User: A leucine sits among polar neighbours on the face of a beta sheet in my target, a lipocalin-like domain-containing protein from Bacteroides. How does my 76-residue minibinder meet that surface?

Target: MNKYLLGLVFLLFIFSSCSKDEDLASGLSGYWKQVAAYDNGELCSTDKEENLSILFEANGVYRMFDPCLEKEHAGTWLVTDKDWLNMSMDKIAGKNSSDNSYRYTQVLVRFTITHLEGNEMELRIKTFLGERKKTVMFSQMEQDPTPATPEEAMELDKKNKELHTYTYQFRRIH

Starting binder: MGMTLEEAIEEIKKLKKKKGASEAVKKDMAKALIVTYMNRNKSKEDLEKLEEVLKKEFGVSDEEIEEMRKKYGLEV

Predicted starting complex, target first:
């Protein structure tokens, strides 16, 4: 094969990779409702149990809505590496006594986009079990509560060695 | 466990090069990487190196660095 032809093919592959991220980001843009969650392939939530919805704005902001909690959570999102959905959020970590300003920690979570066609999307993540099953995708952005007793600490330590694959399925809302 | 300093630096540089995303989103993700790294690696030297990369790649001012440190409690 001619070295110039090989170089052209290589360049097209590089540009195709960047275009795939943009195609996925375009397809993700919009409003979604979680309709299912799976823990290691076992159904652990349905659309009758969870009302989580997510708006992915084209400007790279997302907003999550949970009417049961009557709260909106917001952060930034970015698709990278052909199939990673990166999501970040600031979480309050404390207060400065000197001026009452908040201190934050930042959560960065990466989901694999395993399916995205029209009105259907599937996200996957491997994480440790923690305090309880993460039946709502937003729970991947929460920290476990501090254990109150040595027995609770031992149980949490056991769960934090147990790796679970969570899958979240969404349907587009128009 | 996790990302080395060199890996974090490379991720920040990769973010800067990404096409199709706003500079504000890329900068926010770079800050998130720094905060995530610092949660597991309490090294003042490492923080200073990551901050220099953030300044170089995204043009972040010293004032913005100081605000980031205060906001996220980045003190070692």
């Amino acid at each position: 094969m001619n070295k110039y032809l090989l170089g052209l093919v290589f360049l097209l592959f590089i540009f195709s990779s960047c275009s795939k991220d943009e195609d996925l980001a375009s397809g993700l843009s919009g409003y979604w409702k979680q309709v299912a969650a799976y823990d290691n392939g076992e159904l652990c939530s349905t659309d009758k149990e969870e009302n989580l919805s997510i708006l992915f704005e084209a400007n790279g902001v997302y907003r999550m809505f949970d009417p049961c909690l009557e709260k909106e959570h917001a952060g930034t999102w970015l698709v990278t590496d052909k199939d990673w959905l990166n999501m970040s959020m600031d979480k309050i970590a404390g207060k400065n006594s000197s001026d009452n300003s908040y201190r934050y920690t930042q959560v960065l979570v990466r989901f694999t986009i395993t399916h995205l066609e029209g009105n259907e999307m599937e996200l996957r993540i491997k994480t440790f079990l923690g305090e309880r099953k993460k039946t709502v995708m937003f729970s991947q952005m929460e920290q476990d509560p501090t254990p109150a007793t040595p027995e609770e600490a031992m149980e949490l330590d056991k769960k934090n060695k147990e790796l679970h694959t969570y899958t979240y399925q969404f349907r587009r809302i128009h | 466990m996790g990302m080395t300093l060199e890996e974090a630096i490379e991720e920040i540089k990769k973010l800067k090069k990404k096409k199709g995303a706003s500079e504000a989103v890329k900068k926010d993700m770079a800050k998130a990487l720094i905060v995530t790294y610092m949660n597991r690696n309490k090294s003042k030297e490492d923080l200073e190196k990551l901050e220099e990369v953030l300044k170089k790649e995204f043009g972040v001012s010293d004032e913005e660095i100081e605000e980031m440190r205060k906001k996220y409690g980045l003190e070692v």

Reply: That leucine is the target's L108. The binder's second helix lies across it and the neighbouring strands, while the first and fourth helices form salt bridges on the flanks. All structures and effects on binding here are a prediction model's presumably reasonable estimates, not measurements. Each design is compared with the baseline, the best one so far.

User: What does the replacement M1L do?

Reply: The binder's M1, in a terminal loop, has no steady target contact. This design comes out level in the prediction, so the baseline stays. Leucine reaches the target's F128, apparently to little effect.

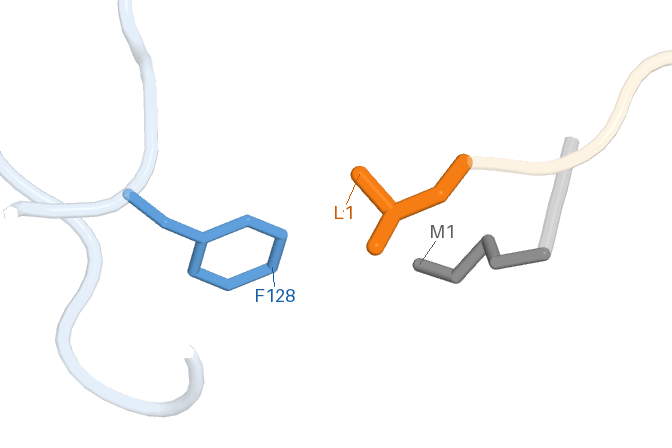
M1L near target F128, with the old binder laid onto the new pose, the old side chain gray, the new one orange and the target blue. Only one of the repeated predictions is pictured each time, with dashes for its possible hydrogen bonds; the text goes by what most predictions agree on, which may be fewer bonds.

User: And A32Q?

Reply: A32, in the second helix, rests against target Q106 and L108, and its backbone hydrogen-bonds to Q106. The prediction puts this design far behind. No reliable placement emerges, probably because glutamine needs more room than this close approach allows.

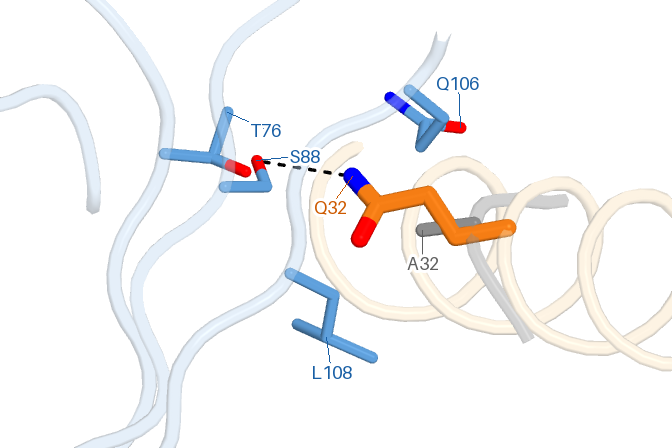
A32Q with target T76, S88, Q106 and L108.

User: What about G20H?

Reply: The binder's loop residue G20 only grazes target E22. Histidine comes out behind in the prediction. It hydrogen-bonds to target E22 and the V79 backbone and touches A25 and L78, but binder K18, D28 and A32 lose hydrogen bonds. The new contacts may pull the binder out of position.

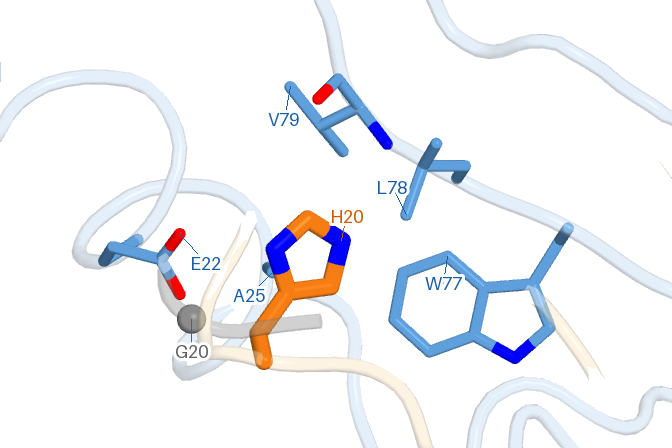
G20H with target E22, A25, L78 and V79.

User: How does V25N fare?

Reply: V25, in the second helix, lies against target G60. The design falls far behind in the prediction and has no dependable bound arrangement. Asparagine may bring a polar amide to a spot better suited to a compact hydrocarbon.

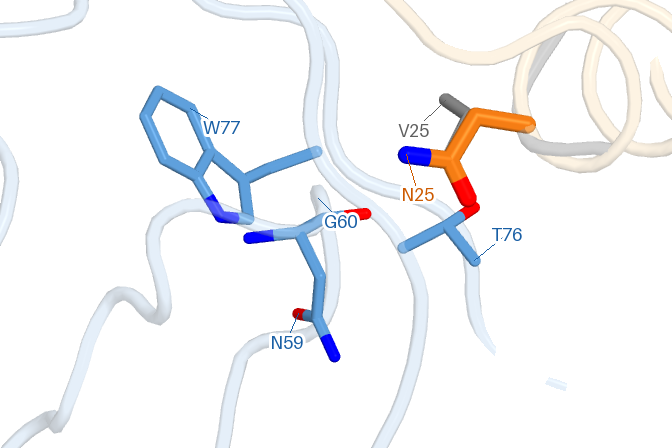
V25N laid onto the earlier design's pose, beside target N59, G60, T76 and W77.

User: What happens with M1L+S22K+M29I?

Reply: The binder's loop residues M1 and S22 lack steady partners, while M29, in the second helix, spreads over target T76, W77, L78, N86 and S88. This design comes out ahead in the prediction and becomes the baseline, with all three replacements kept. I29 meets target T76, L78 and L108, K22 brushes target N59, and L1 stays free. Binder N39 gains a hydrogen bond to target T105, while D28 loses its bond to T76. A branched side chain bridging the target's leucines plausibly helps, but its contribution isn't isolated.

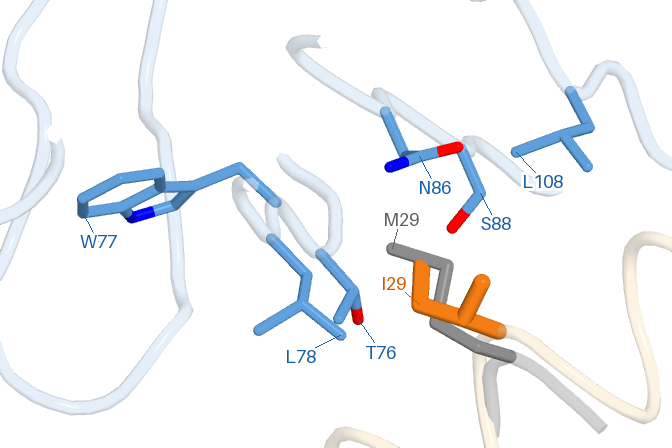
M29I with target T76, L78, N86, S88 and L108.

User: And V25F?

Reply: Binder V25 now leans on target L78. Phenylalanine lands far behind in the prediction. Its ring lies against target N59, G60 and T76 instead. Together with the asparagine result, this suggests that the position needs to be both small and nonpolar.

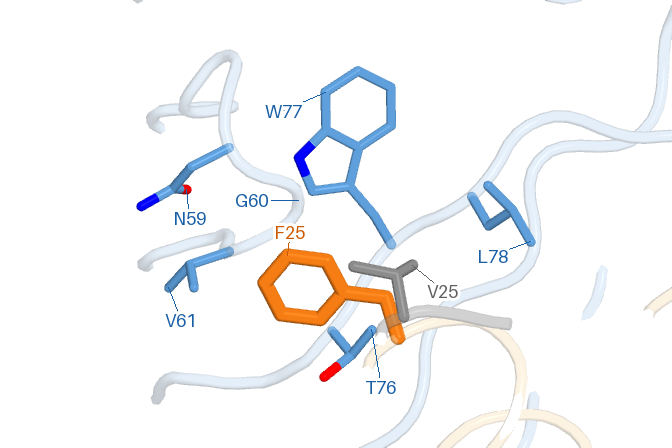
V25F with target N59, G60, T76 and L78.

User: What does K18Y do?

Reply: From a binder loop, K18 forms a salt bridge with target D21, lies along L78 and T80, and hydrogen-bonds to the V79 backbone. In the prediction, this design comes out behind. Tyrosine keeps the backbone bond and touches D21 and L78, but it cannot pair charges with the aspartate, which is the likely cost.

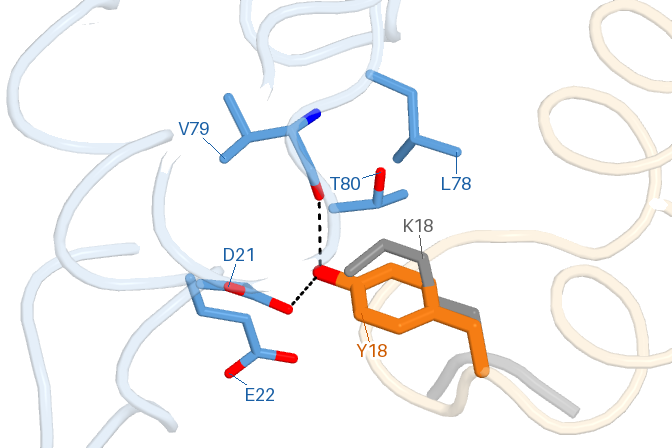
K18Y with target D21, L78, V79 and T80.

User: How about A32W?

Reply: Binder A32 still nestles against target Q106 and L108. Tryptophan comes out far behind in the prediction, with no trustworthy docking. As with glutamine, the larger side chain probably keeps the helix off the sheet.

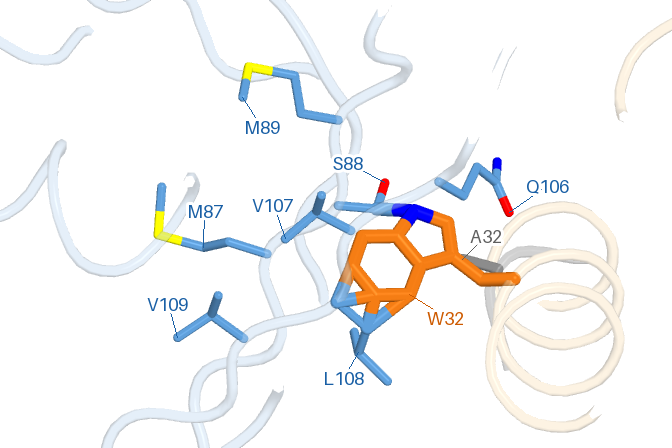
A32W with target S88, Q106, V107 and L108.

User: And V76L?

Reply: V76 ends the binder chain and has no lasting target contact. The prediction places this design ahead, so it becomes the baseline. Leucine has no steady partner either. Binder N39 gains a hydrogen bond to the target's Q106 backbone, but the contacts offer no direct explanation.

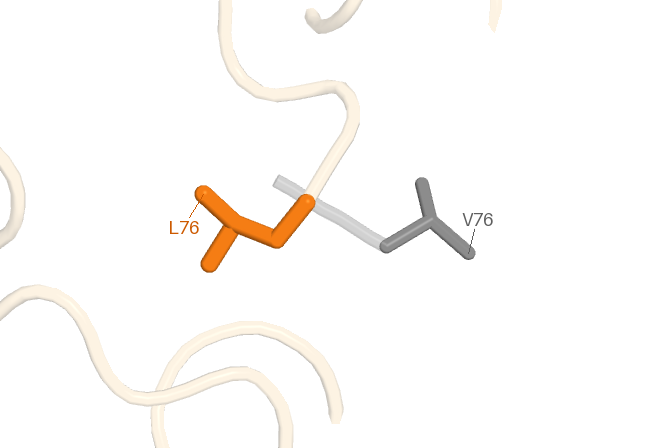
V76L, with no target residue close enough to draw.

User: What comes of I29A+A32L+L33K?

Reply: All three second-helix residues touch target L108, with I29 also reaching T76 and L78, and A32 reaching Q106. The combination ends up far behind in the prediction. No convincing complex forms. Lost nonpolar surface at 29, crowding at 32 and a charge at 33 could each contribute.

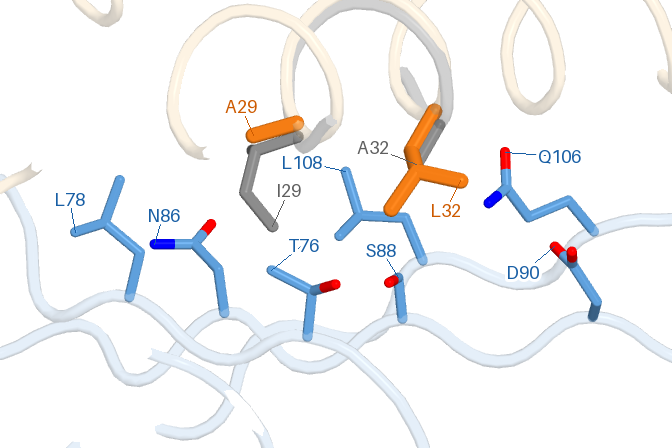
A32L and I29A laid onto the earlier design's pose, with target T76, L78, Q106 and L108.

User: What about L33H?

Reply: Binder L33 rests on target L108. This design comes out about even in the prediction, and leucine stays. Histidine keeps that contact, suggesting some tolerance here, although binder T36 and N39 lose hydrogen bonds and L1 loses a contact it has acquired with L108.

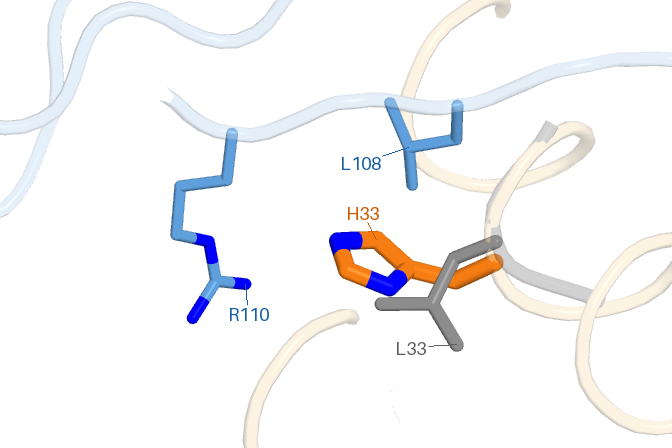
L33H with target L108 and R110.

User: And K14R+I29N+K71R?

Reply: K14, in the first helix, pairs with target D81, and I29 covers target T76, L78 and L108. K71, in the fourth helix, pairs with target D90 and holds Y104 through packing and a backbone hydrogen bond. The prediction leaves this design far behind. Both arginines preserve the lysines' contacts, whereas N29 keeps only L78, and binder V25 slips from L78 to G60. Polarity at 29 is the likeliest cause, though it isn't tested alone.

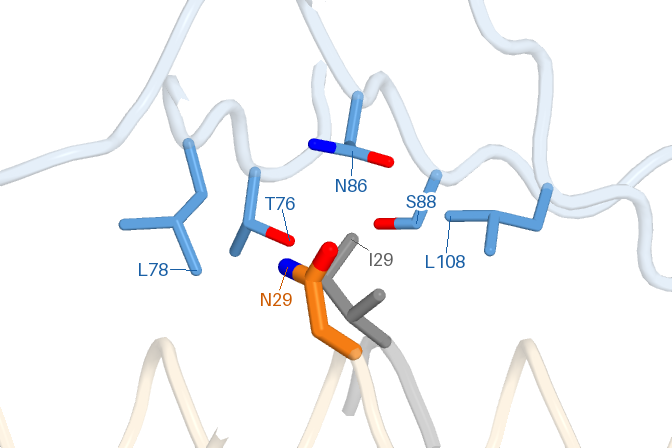
I29N with target T76, L78 and L108.

User: How does G2N do?

Reply: G2, in the binder's opening loop, has no stable contact with the target. Asparagine comes out ahead in the prediction and joins the baseline. It makes no steady contact either, so the interface doesn't explain the gain.

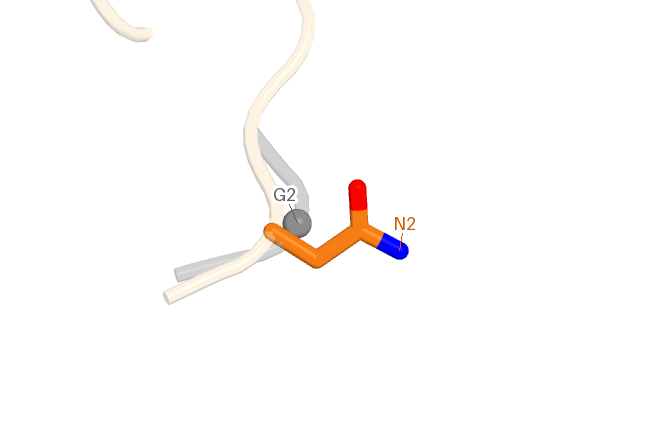
G2N, with no target residue near enough to show.

User: What about K14Y+D28F+K71E?

Reply: Binder K14 pairs with target D81, D28 in the second helix touches target T76, and K71 engages target D90 and Y104. This set comes out far behind in the prediction. Y14 touches T80 and trades the salt bridge for hydrogen bonds to D81, F28 stays on T76, and E71 loses its hold on the target. Removing positive charges opposite two aspartates probably hurts, though the ring at 28 may contribute too.

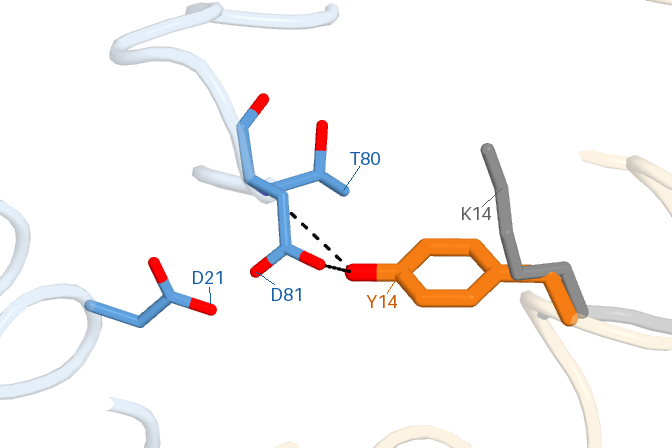
K14Y with target D21, T80 and D81.

User: And E11R+I29L+V35A?

Reply: E11, in the first helix, forms a salt bridge with target R110 while lying near D81. In the second helix, I29 spans target T76, L78 and L108, and V35 touches Q106. In the prediction, the design drops far behind. R11 faces the like charge of R110, L29 misses L108, and A35 hardly reaches Q106. Repulsion and looser packing are both plausible causes.

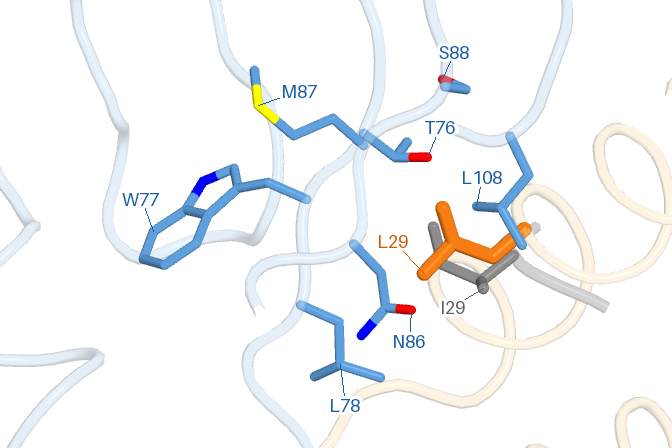
I29L with target T76, L78, N86, S88 and L108.

User: What does L1M+T36S+N39A do?

Reply: Binder L1 now lies against target L108 and R110. In the second helix, T36 hydrogen-bonds to the L108 backbone, and N39 skims target T105, Q106 and Q143. The design comes out behind in the prediction. None of the new residues holds a steady contact, and binder I29 loses L108, so thinner coverage of that strand may be responsible.

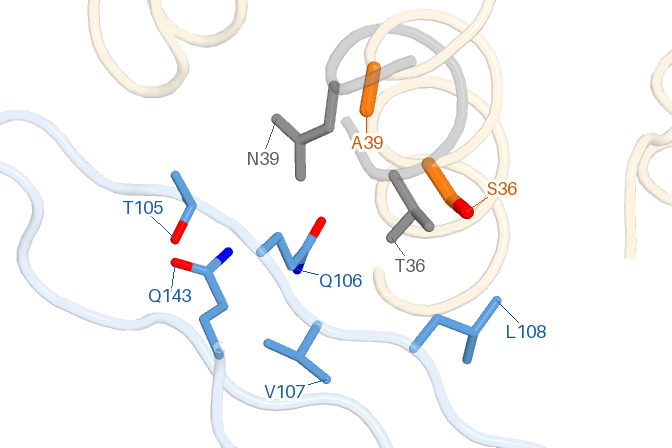
T36S and N39A with target T105, Q106, L108 and Q143.

User: Which design is best overall?

Reply: The one carrying M1L+G2N+S22K+M29I+V76L. It comes out far ahead of the start in the prediction, with a confidently modelled interface.

Final binder: LNMTLEEAIEEIKKLKKKKGAKEAVKKDIAKALIVTYMNRNKSKEDLEKLEEVLKKEFGVSDEEIEEMRKKYGLEL

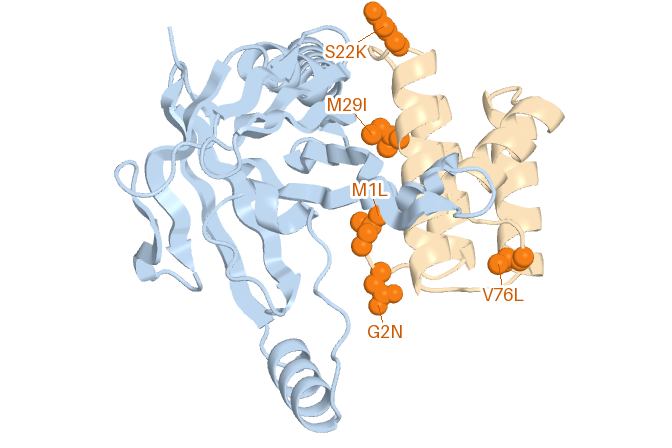
The whole final complex, with the target pale blue, the binder pale orange and side chains that differ from the start as orange spheres.

User: What does this target want from a binder?

Reply: The predictions favor a helix lying close against target T76, L78, Q106 and L108. That means a compact nonpolar residue at binder position 25, where asparagine and phenylalanine both fare badly, and a tiny one at 32, where bulk should be avoided. Isoleucine looks best at 29, though that evidence comes only from combined replacements. Binder L33, V35 and T36 extend this face, with histidine tolerated at 33.

Around that core, the predictions favor complementary charges: binder E11 opposite target R110, and binder K14, K18 and K71 opposite target D81, D21 and D90. Designs that remove or reverse these charges fall behind, although only K18 is tested alone. Binder Y72, never varied, adds packing and hydrogen bonds around target D90 and Q106. Extra contacts from a larger side chain are best avoided when they cost a salt bridge or the helix's close fit.